# Editing a nanobody against a Citricoccus IrrE-like protein

The target was the IrrE N-terminal-like domain-containing protein from Citricoccus.

Target sequence: MPERIAAALGIPVLAARLPINLAGVTDGSRIWVDDRLTEVERRCAIAHELVHIDAGHTHHQPPKIETWVRRQAAEWLIPWEALWRHRHVVNLHELADHLEVTHPVLLDRLHHLTDHQKHQLAEGLAP

Starting nanobody, numbered sequentially along the chain: QVQLQESGGGLVQPGGSLRLSCAASGTAFRRGRMGWYRQAPGKERELVASISFYLKAEYAESVEGRFTISRDNVKNTLYLQMNSLKPEDTAMYYCRDISRNSWGQGTQVTVSS

This is the structural model for those sequences.
């Protein structure tokens, strides 16, 4: 999905050997992704960089803005309806697999739930 | 460069509805986050709603549930449907291409008995 959106928008996605712990980067016009990523990691990295481009970011952003970017990407990759559909899945690594996202992206999604959403899921997801 | 032109403002009674439009020209509208801002007299301009190119909307708490932002990437047009309008919604409303920091000229919305 994110890769097809990049293509439709004319945003090149290029494979490169990036520094350790850097999955992707953008200059605002193109996306580079680390050539060692799994398919799921690549999907998440592309979405993250597309959020930067959407917001008009062309260079490194402060931590507060990066937190906002992670929230936007997680909510985009994991719509409420998808999370609700899989609400019976208690193991978070298994849930991330069903949602086709990395575990950190799932954690970002859960961190930013509204109180109402947390309450709904707590009734369906026993700790 | 993007040029933005708002329309659809006017005078409306409390509880009424208006639909604002923003026509974008001369640019790739589809590639960036768009938003509506408003500025009441004596106040700072504030974000009302934004929508990403992947169609994810965000709303100010004061308008959530009453306003709906949308975009038509074929027509290069941004919309704001405003329902259940209140006097405190009275302001000049501005369209913004957030990704390029470009602004329209504004359209006045006045909610009065």
């Amino acid at each position: 999905m994110p890769e097809r959106i990049a293509a439709a928008l004319g945003i090149p996605v290029l494979a490169a050997r990036l520094p350790i712990n850097l999955a992707g980067v953008t200059d605002g016009s193109r996306i580079w992704v680390d050539d060692r990523l799994t398919e799921v990691e690549r999907r998440c990295a592309i979405a993250h960089e597309l959020v930067h481009i959407d917001a008009g970011h062309t260079h490194h952003q402060p931590p507060k803005i990066e937190t906002w970017v992670r929230r936007q990407a997680a909510e985009w990759l994991i719509p409420w309806e998808a999370l609700w559909r899989h609400r019976h899945v208690v193991n978070l690594h298994e849930l991330a697999d069903h949602l086709e996202v990395t575990h950190p992206v799932l954690l970002d999604r859960l961190h930013h739930l509204t109180d109402h959403q947390k309450h709904q899921l707590a009734e369906g997801l026993a700790p | 460069q993007v040029q933005l032109q708002e329309s659809g403002g006017g005078l409306v009674q409390p509880g009424g509805s208006l639909r604002l439009s923003c026509a974008a020209s001369g640019t790739a509208f589809r590639r960036g986050r768009m938003g509506w801002y408003r500025q009441a007299p004596g106040k700072e301009r504030e974000l009302v709603a934004s929508i990403s190119f992947y169609l994810k909307a965000e709303y100010a708490e004061s308008v959530e549930g009453r306003f709906t932002i949308s975009r038509d990437n074929v027509k290069n047009t941004l919309y704001l449907q405003m329902n259940s309008l209140k006097p405190e919604d009275t302001a000049m409303y501005y369209c913004r291409d957030i990704s390029r920091n470009s602004w329209g000229q504004g359209t006045q919305v006045t909610v009065s008995s």

Structures and outcomes alike came from computer prediction, with nothing measured in a laboratory.

## CDR1 and CDR3 near target L9 and D54

Step 1 combined the binder edits R33K and S99T and was strongly disfavored by the calculation. In CDR1, R33 had formed backbone hydrogen bonds and a salt bridge with target D54 and rested against target W68, while S99 in CDR3 only grazed target residues 53 to 56. The variant could not be placed reliably. Lysine keeps the charge but lacks arginine's flat, multi-donor end group, which may have mattered, although the edits were not separated.

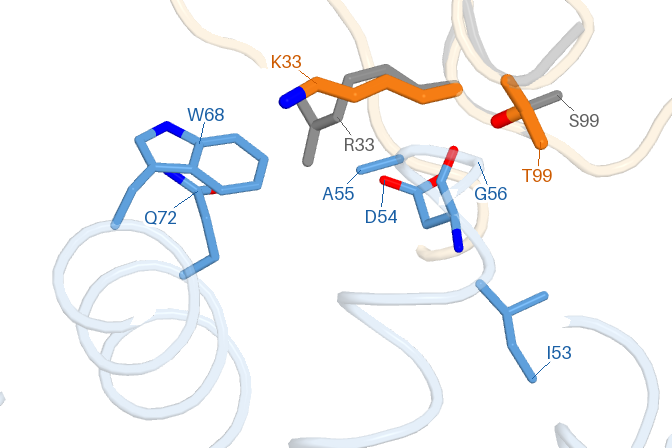
R33K and S99T are laid onto the earlier pose near target D54, A55 and W68, with old side chains gray, new ones orange and target residues blue. Throughout, dashed lines are the polar contacts of just the one model drawn; a bond that most other predictions lack is treated as absent in the text.

Step 2, R30T with I98P, also fell far behind the starting design. R30 in CDR1 had brushed target L9, and I98 in CDR3 had brushed target A55. Such light contacts hardly explained why no dependable pose remained, though proline may have distorted CDR3 by restricting its backbone.

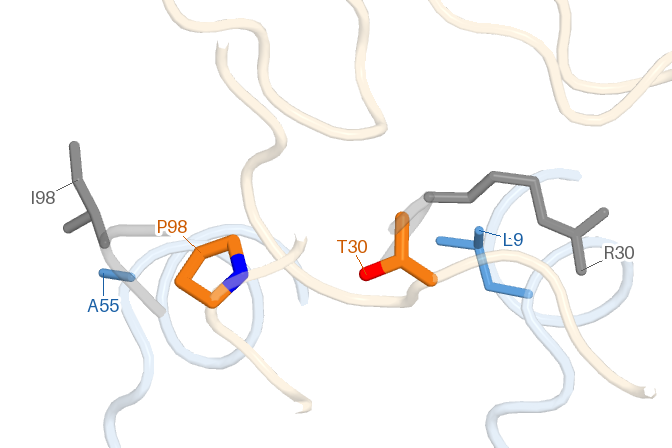
R30T and I98P are shown with target L9 and A55.

In step 3, the calculation strongly disfavored R31G. The CDR1 arginine had lain against target L9, and the glycine variant had no well-defined position on the target. Glycine both removes a side chain and loosens the backbone, and either could have contributed.

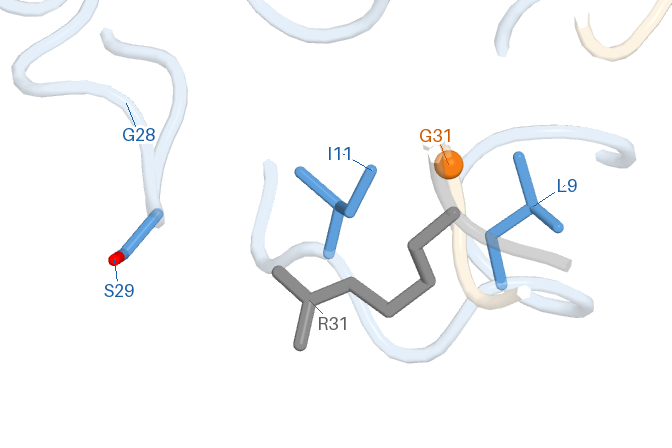
R31G is shown with target L9, I11, G28 and S29.

## CDR2 and CDR3 along the target helices

Step 4 paired Y54T with K56R in CDR2 and was heavily disfavored, leaving the starting design as the running best. Binder Y54 had nestled against target V51, D54 and W76, while K56 made a hydrogen bond to target Q72 and a salt bridge to target E75. No convincing complex emerged afterward. Threonine probably could not cover the same surface as the aromatic ring, but K56R may have shared responsibility.

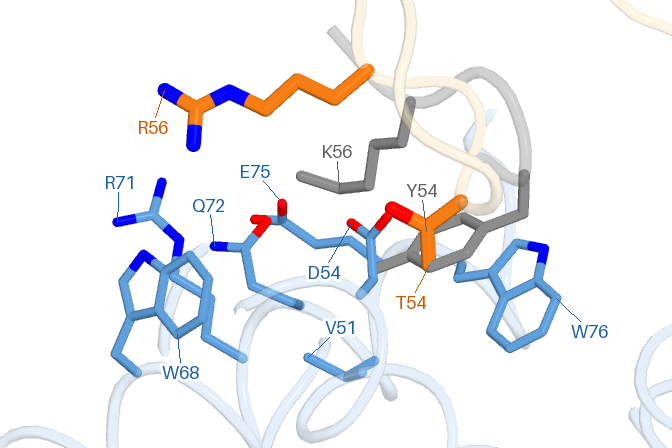
Y54T and K56R are shown with target V51, D54, Q72, E75 and W76.

S99A, in step 5, was favored by the calculation and entered the running best. Like serine, alanine at this CDR3 position only skimmed target I53, D54, A55 and G56, so the contacts did not explain the gain. Removing a hydroxyl that lacked a good partner was one possible reason.

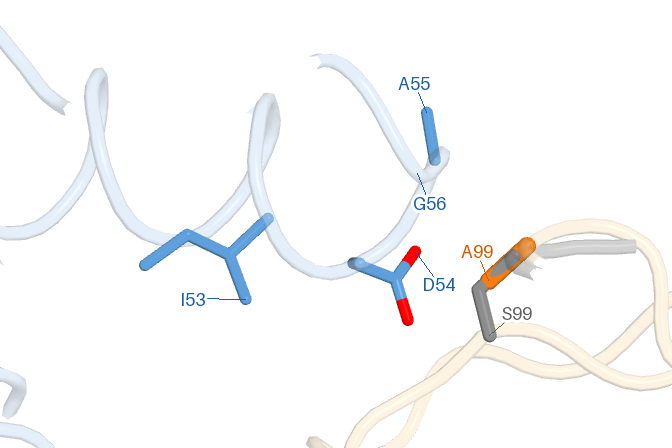
S99A is shown beside target I53, D54, A55 and G56.

Step 6 added F53N and E58D in CDR2; the calculation favored the pair, and both were carried forward with S99A. Binder F53 had pressed against target I5, L9, L50, I53 and D54. The smaller asparagine packed against only target L9 and D54, but kept the backbone hydrogen bond to the latter and added a hydrogen bond to the backbone of target L50. Binder E58 had made a salt bridge with target R71 and a hydrogen bond with target Q72, close to the like charge of target E75; the shorter D58 made no lasting contact.

Elsewhere, binder R31 reached target I11 and framework residue N73 met target A8 and L9, while R33 lost target W68 and K56 lost contacts with target Q72 and E75. The new hydrogen bond, reduced charge repulsion or this rearrangement could each have helped, and neither edit could be credited alone.

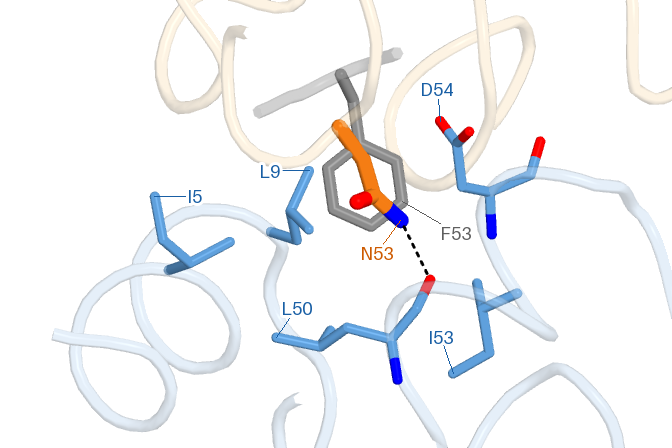
F53N is shown with target I5, L9, L50, I53 and D54.

Against this running best, R30Q with Y54K in step 7 was strongly disfavored. Binder R30 had only grazed target L9, whereas Y54 had sat against target V51, D54 and W76. The variant gave no reliable pose. A flexible, charged lysine plausibly suited the valine and tryptophan poorly despite the nearby aspartate, although its effect was not isolated.

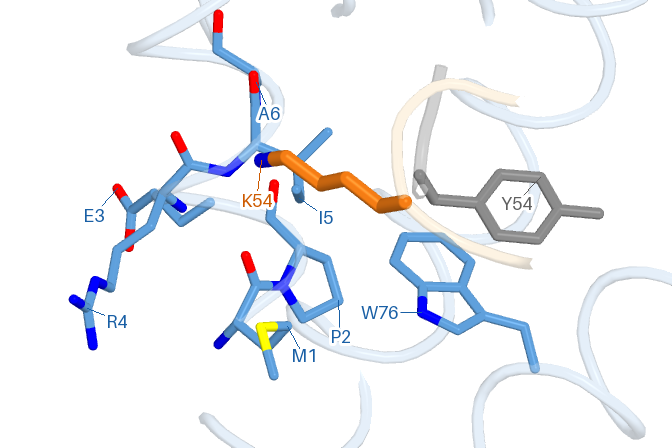
Y54K is laid onto the earlier pose, with target residues M1 to A6 and W76 drawn.

Step 8 made the reversions N53F and A99S, which the calculation disfavored. Phenylalanine recovered its packing with target I5, L50 and I53 but gave up the hydrogen bond to target L50, while S99 stayed peripheral. Binder R33 regained target W68 and bonded to target Q72, R31 moved from target I11 to L9, and N73 lost its contacts. Broader hydrophobic packing at binder position 53 was thus not enough, but because the step also undid a favored edit, it did not prove asparagine superior.

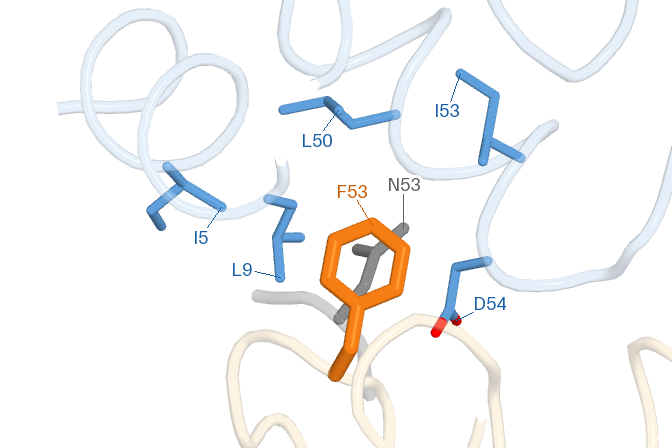
N53F is shown among target I5, L9, L50, I53 and D54.

## The loops surrounding target D54

G32L and R33N, tried together in CDR1 in step 9, were disfavored by a wide margin. Binder G32 had lightly touched target I53 and D54, next to the hydrogen bonds and salt bridge made by R33. No trustworthy pose was found. Neutral asparagine cannot form that salt bridge, and leucine may have crowded the close approach of the two backbones.

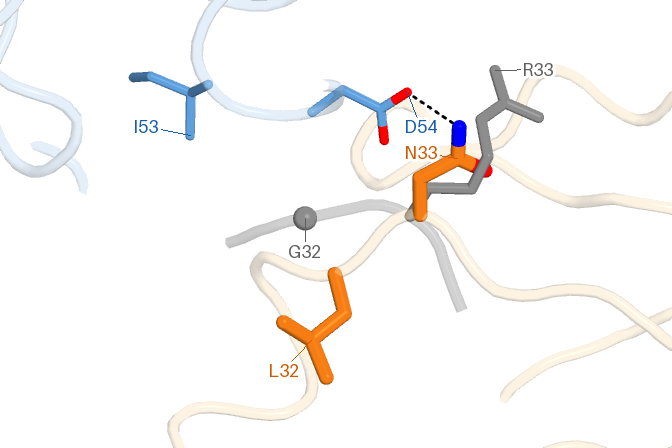
G32L and R33N are shown with target I53 and D54.

The calculation strongly disfavored A57I in step 10. Neither residue at this CDR2 position made a steady target contact, yet binder N53 lost its hydrogen bonds to target L50 and D54 and its packing against the latter. Binder S52 gained a hydrogen bond to target D54, and Y54 reached target I5 and L9. The bulkier, branched side chain appeared to act indirectly, by changing how the loop sat.

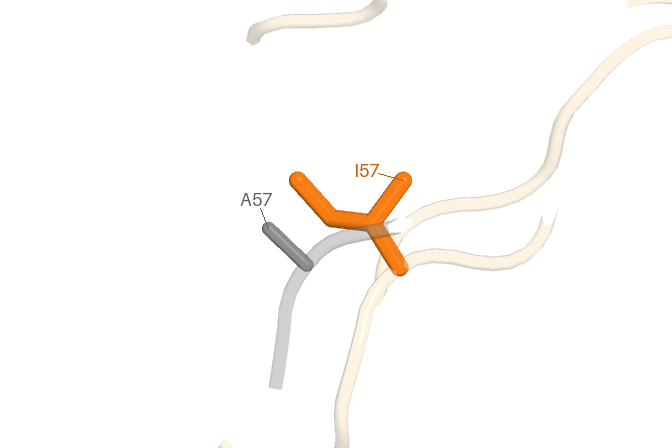
A57I is shown with no target residue close enough to be drawn.

Step 11 introduced Y54F and A99R and was sharply disfavored. The pose shifted: binder F54 kept target D54 and W76 but exchanged target V51 for I5, L9 and L50, while the long R99 leaned on target G56. Binder R31, S52 and L55 gained contacts, but R31 left target I11, R33 lost a backbone hydrogen bond to target D54, and N53 lost its bond to target L50. The new contacts apparently did not make up for those lost.

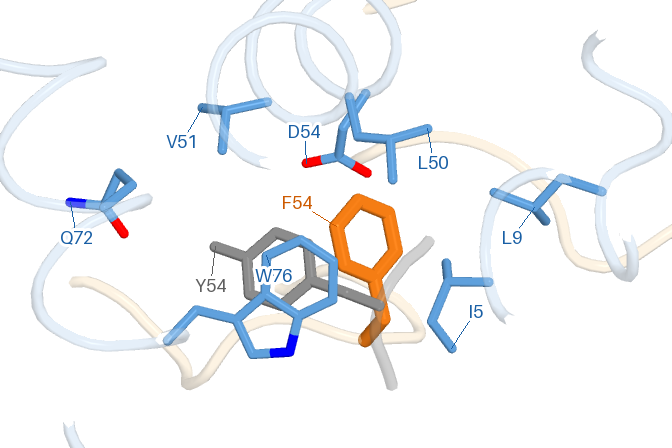
Y54F is shown with target I5, L9, L50, V51, D54 and W76.

In step 12, L55I was strongly disfavored as well. This CDR2 leucine had no persistent target contact, so contacts did not explain why the variant could not be positioned with confidence. Isoleucine branches closer to the backbone and may have altered the loop beside binder N53 and Y54.

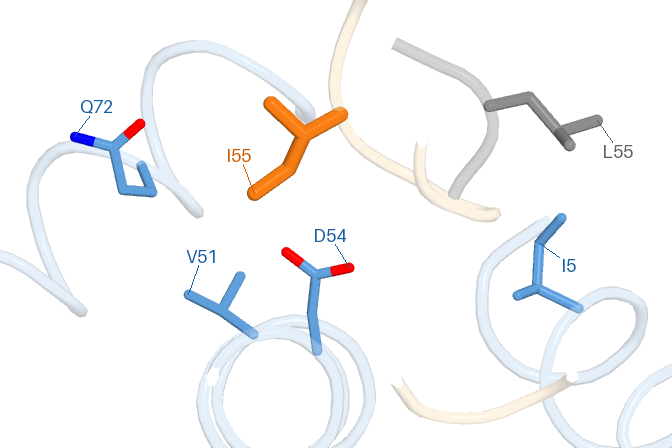
L55I is laid onto the earlier pose near target I5, V51, D54 and Q72.

## CDR1 and CDR2 from target I11 to W76

Step 13 coupled R31K with Y54E, a pair the calculation heavily disfavored. Binder R31 had rested on the target loop residues I11 and S29, and Y54 on target V51, D54 and W76; the variant had no clear pose. Glutamate would remove the ring and bring a negative charge near target D54, a plausible penalty that could not be separated from the lysine's effect.

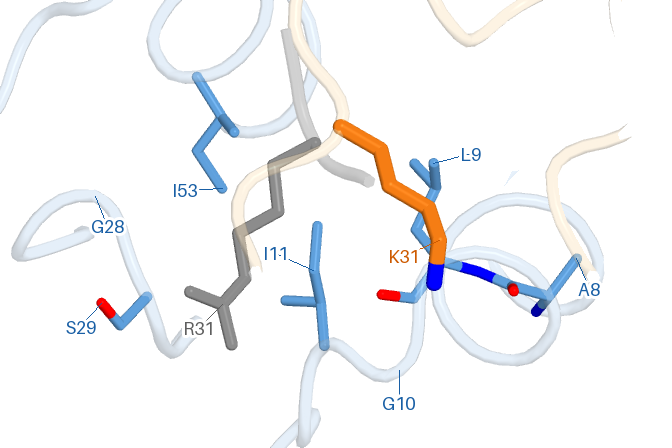
R31K is laid onto the earlier pose near target L9, I11 and S29.

G32K with S52N, in step 14, fell far below the running best in the calculation. Both small binder residues had been in faint contact with target D54, and G32 also with target I53. No credible complex was predicted, perhaps because larger side chains did not fit around that aspartate.

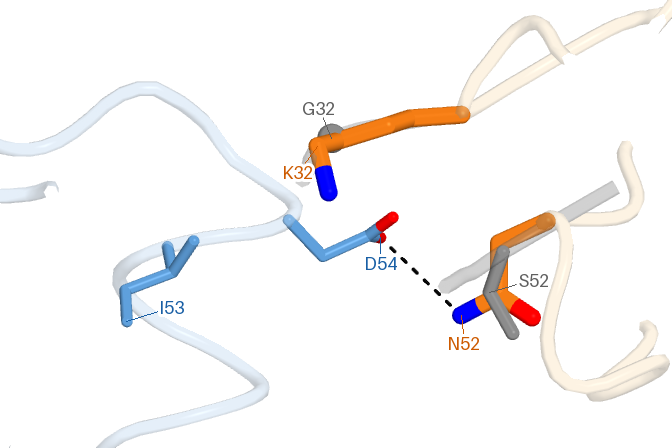
G32K and S52N are shown beside target I53 and D54.

Step 15 tested Y54F alone, and it was strongly disfavored. As in step 11, the ring kept target D54 and W76 but left target V51 for I5, L9 and L50. Binder L55 moved against target V51 and W76, and N53 lost both hydrogen bonds. Removing the hydroxyl was therefore sufficient for a large predicted loss without A99R. No hydrogen bond from that hydroxyl to the target had been identified, but its polarity may have kept the ring out of the hydrophobic patch, preserving the placement of N53.

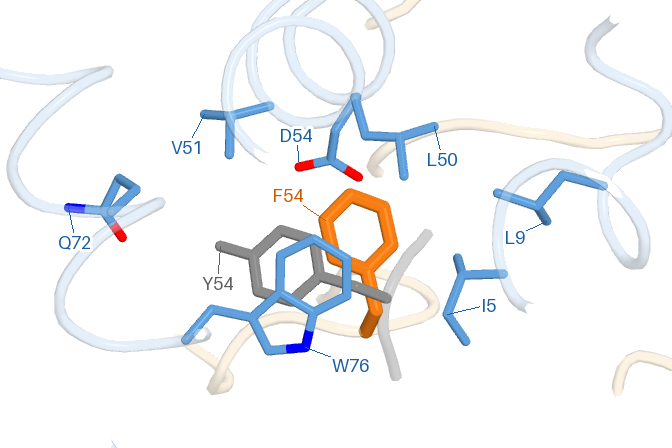
Y54F is shown among target I5, L9, L50, V51, D54, Q72 and W76.

The calculation disfavored R31M with Y54V by a large margin in step 16. With no reliable pose, it was unclear what remained of binder R31's contacts with target I11 and S29, or of Y54's with target V51, D54 and W76. Methionine lacks arginine's charge and valine lacks tyrosine's reach, so either edit could have been responsible.

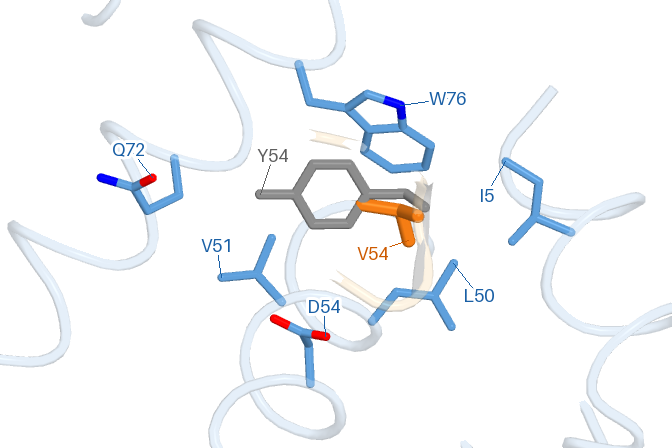
Y54V is shown with target I5, L50, V51, D54, Q72 and W76.

## The interface as a whole

The best design overall came from step 6 and carried F53N, E58D and S99A. The calculation strongly favored it over the start, and its interface was predicted with confidence.

Final sequence: QVQLQESGGGLVQPGGSLRLSCAASGTAFRRGRMGWYRQAPGKERELVASISNYLKADYAESVEGRFTISRDNVKNTLYLQMNSLKPEDTAMYYCRDIARNSWGQGTQVTVSS

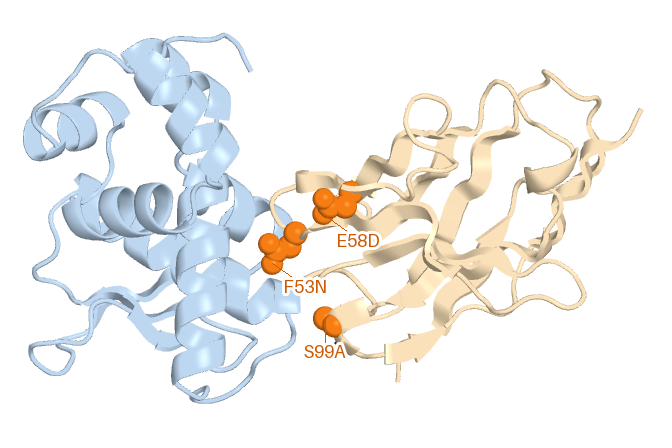
The final complex is shown with the target pale blue, the binder pale orange and the side chains that differ from the start as orange spheres.

The predictions favored a binder organized around target D54. In CDR1, this meant arginine at position 33 for the salt bridge and backbone hydrogen bonds, and arginine at 31 lying against target I11 and S29. In CDR2, it meant tyrosine at 54, hydroxyl included, against target V51, D54 and W76. A small polar asparagine at 53 bonded to the backbone of target L50 and was favored together with aspartate at 58. Alanine was preferred to serine at binder position 99. Framework N73 and V74, which were never edited, completed the interface at target A8, with N73 also reaching target L9.

The predictions argued against removing the side chain of binder R31 and against isoleucine at binder positions 55 or 57, even though neither position steadily touched the target. Every variant that replaced binder Y54 or R33, enlarged G32 or S52, or put proline at 98 was also strongly disfavored, although of these only Y54F was tested alone. Extra hydrophobic contact with target I5, L9 and L50 was never favored when it came with the loss of the hydrogen bond from binder position 53 to target L50.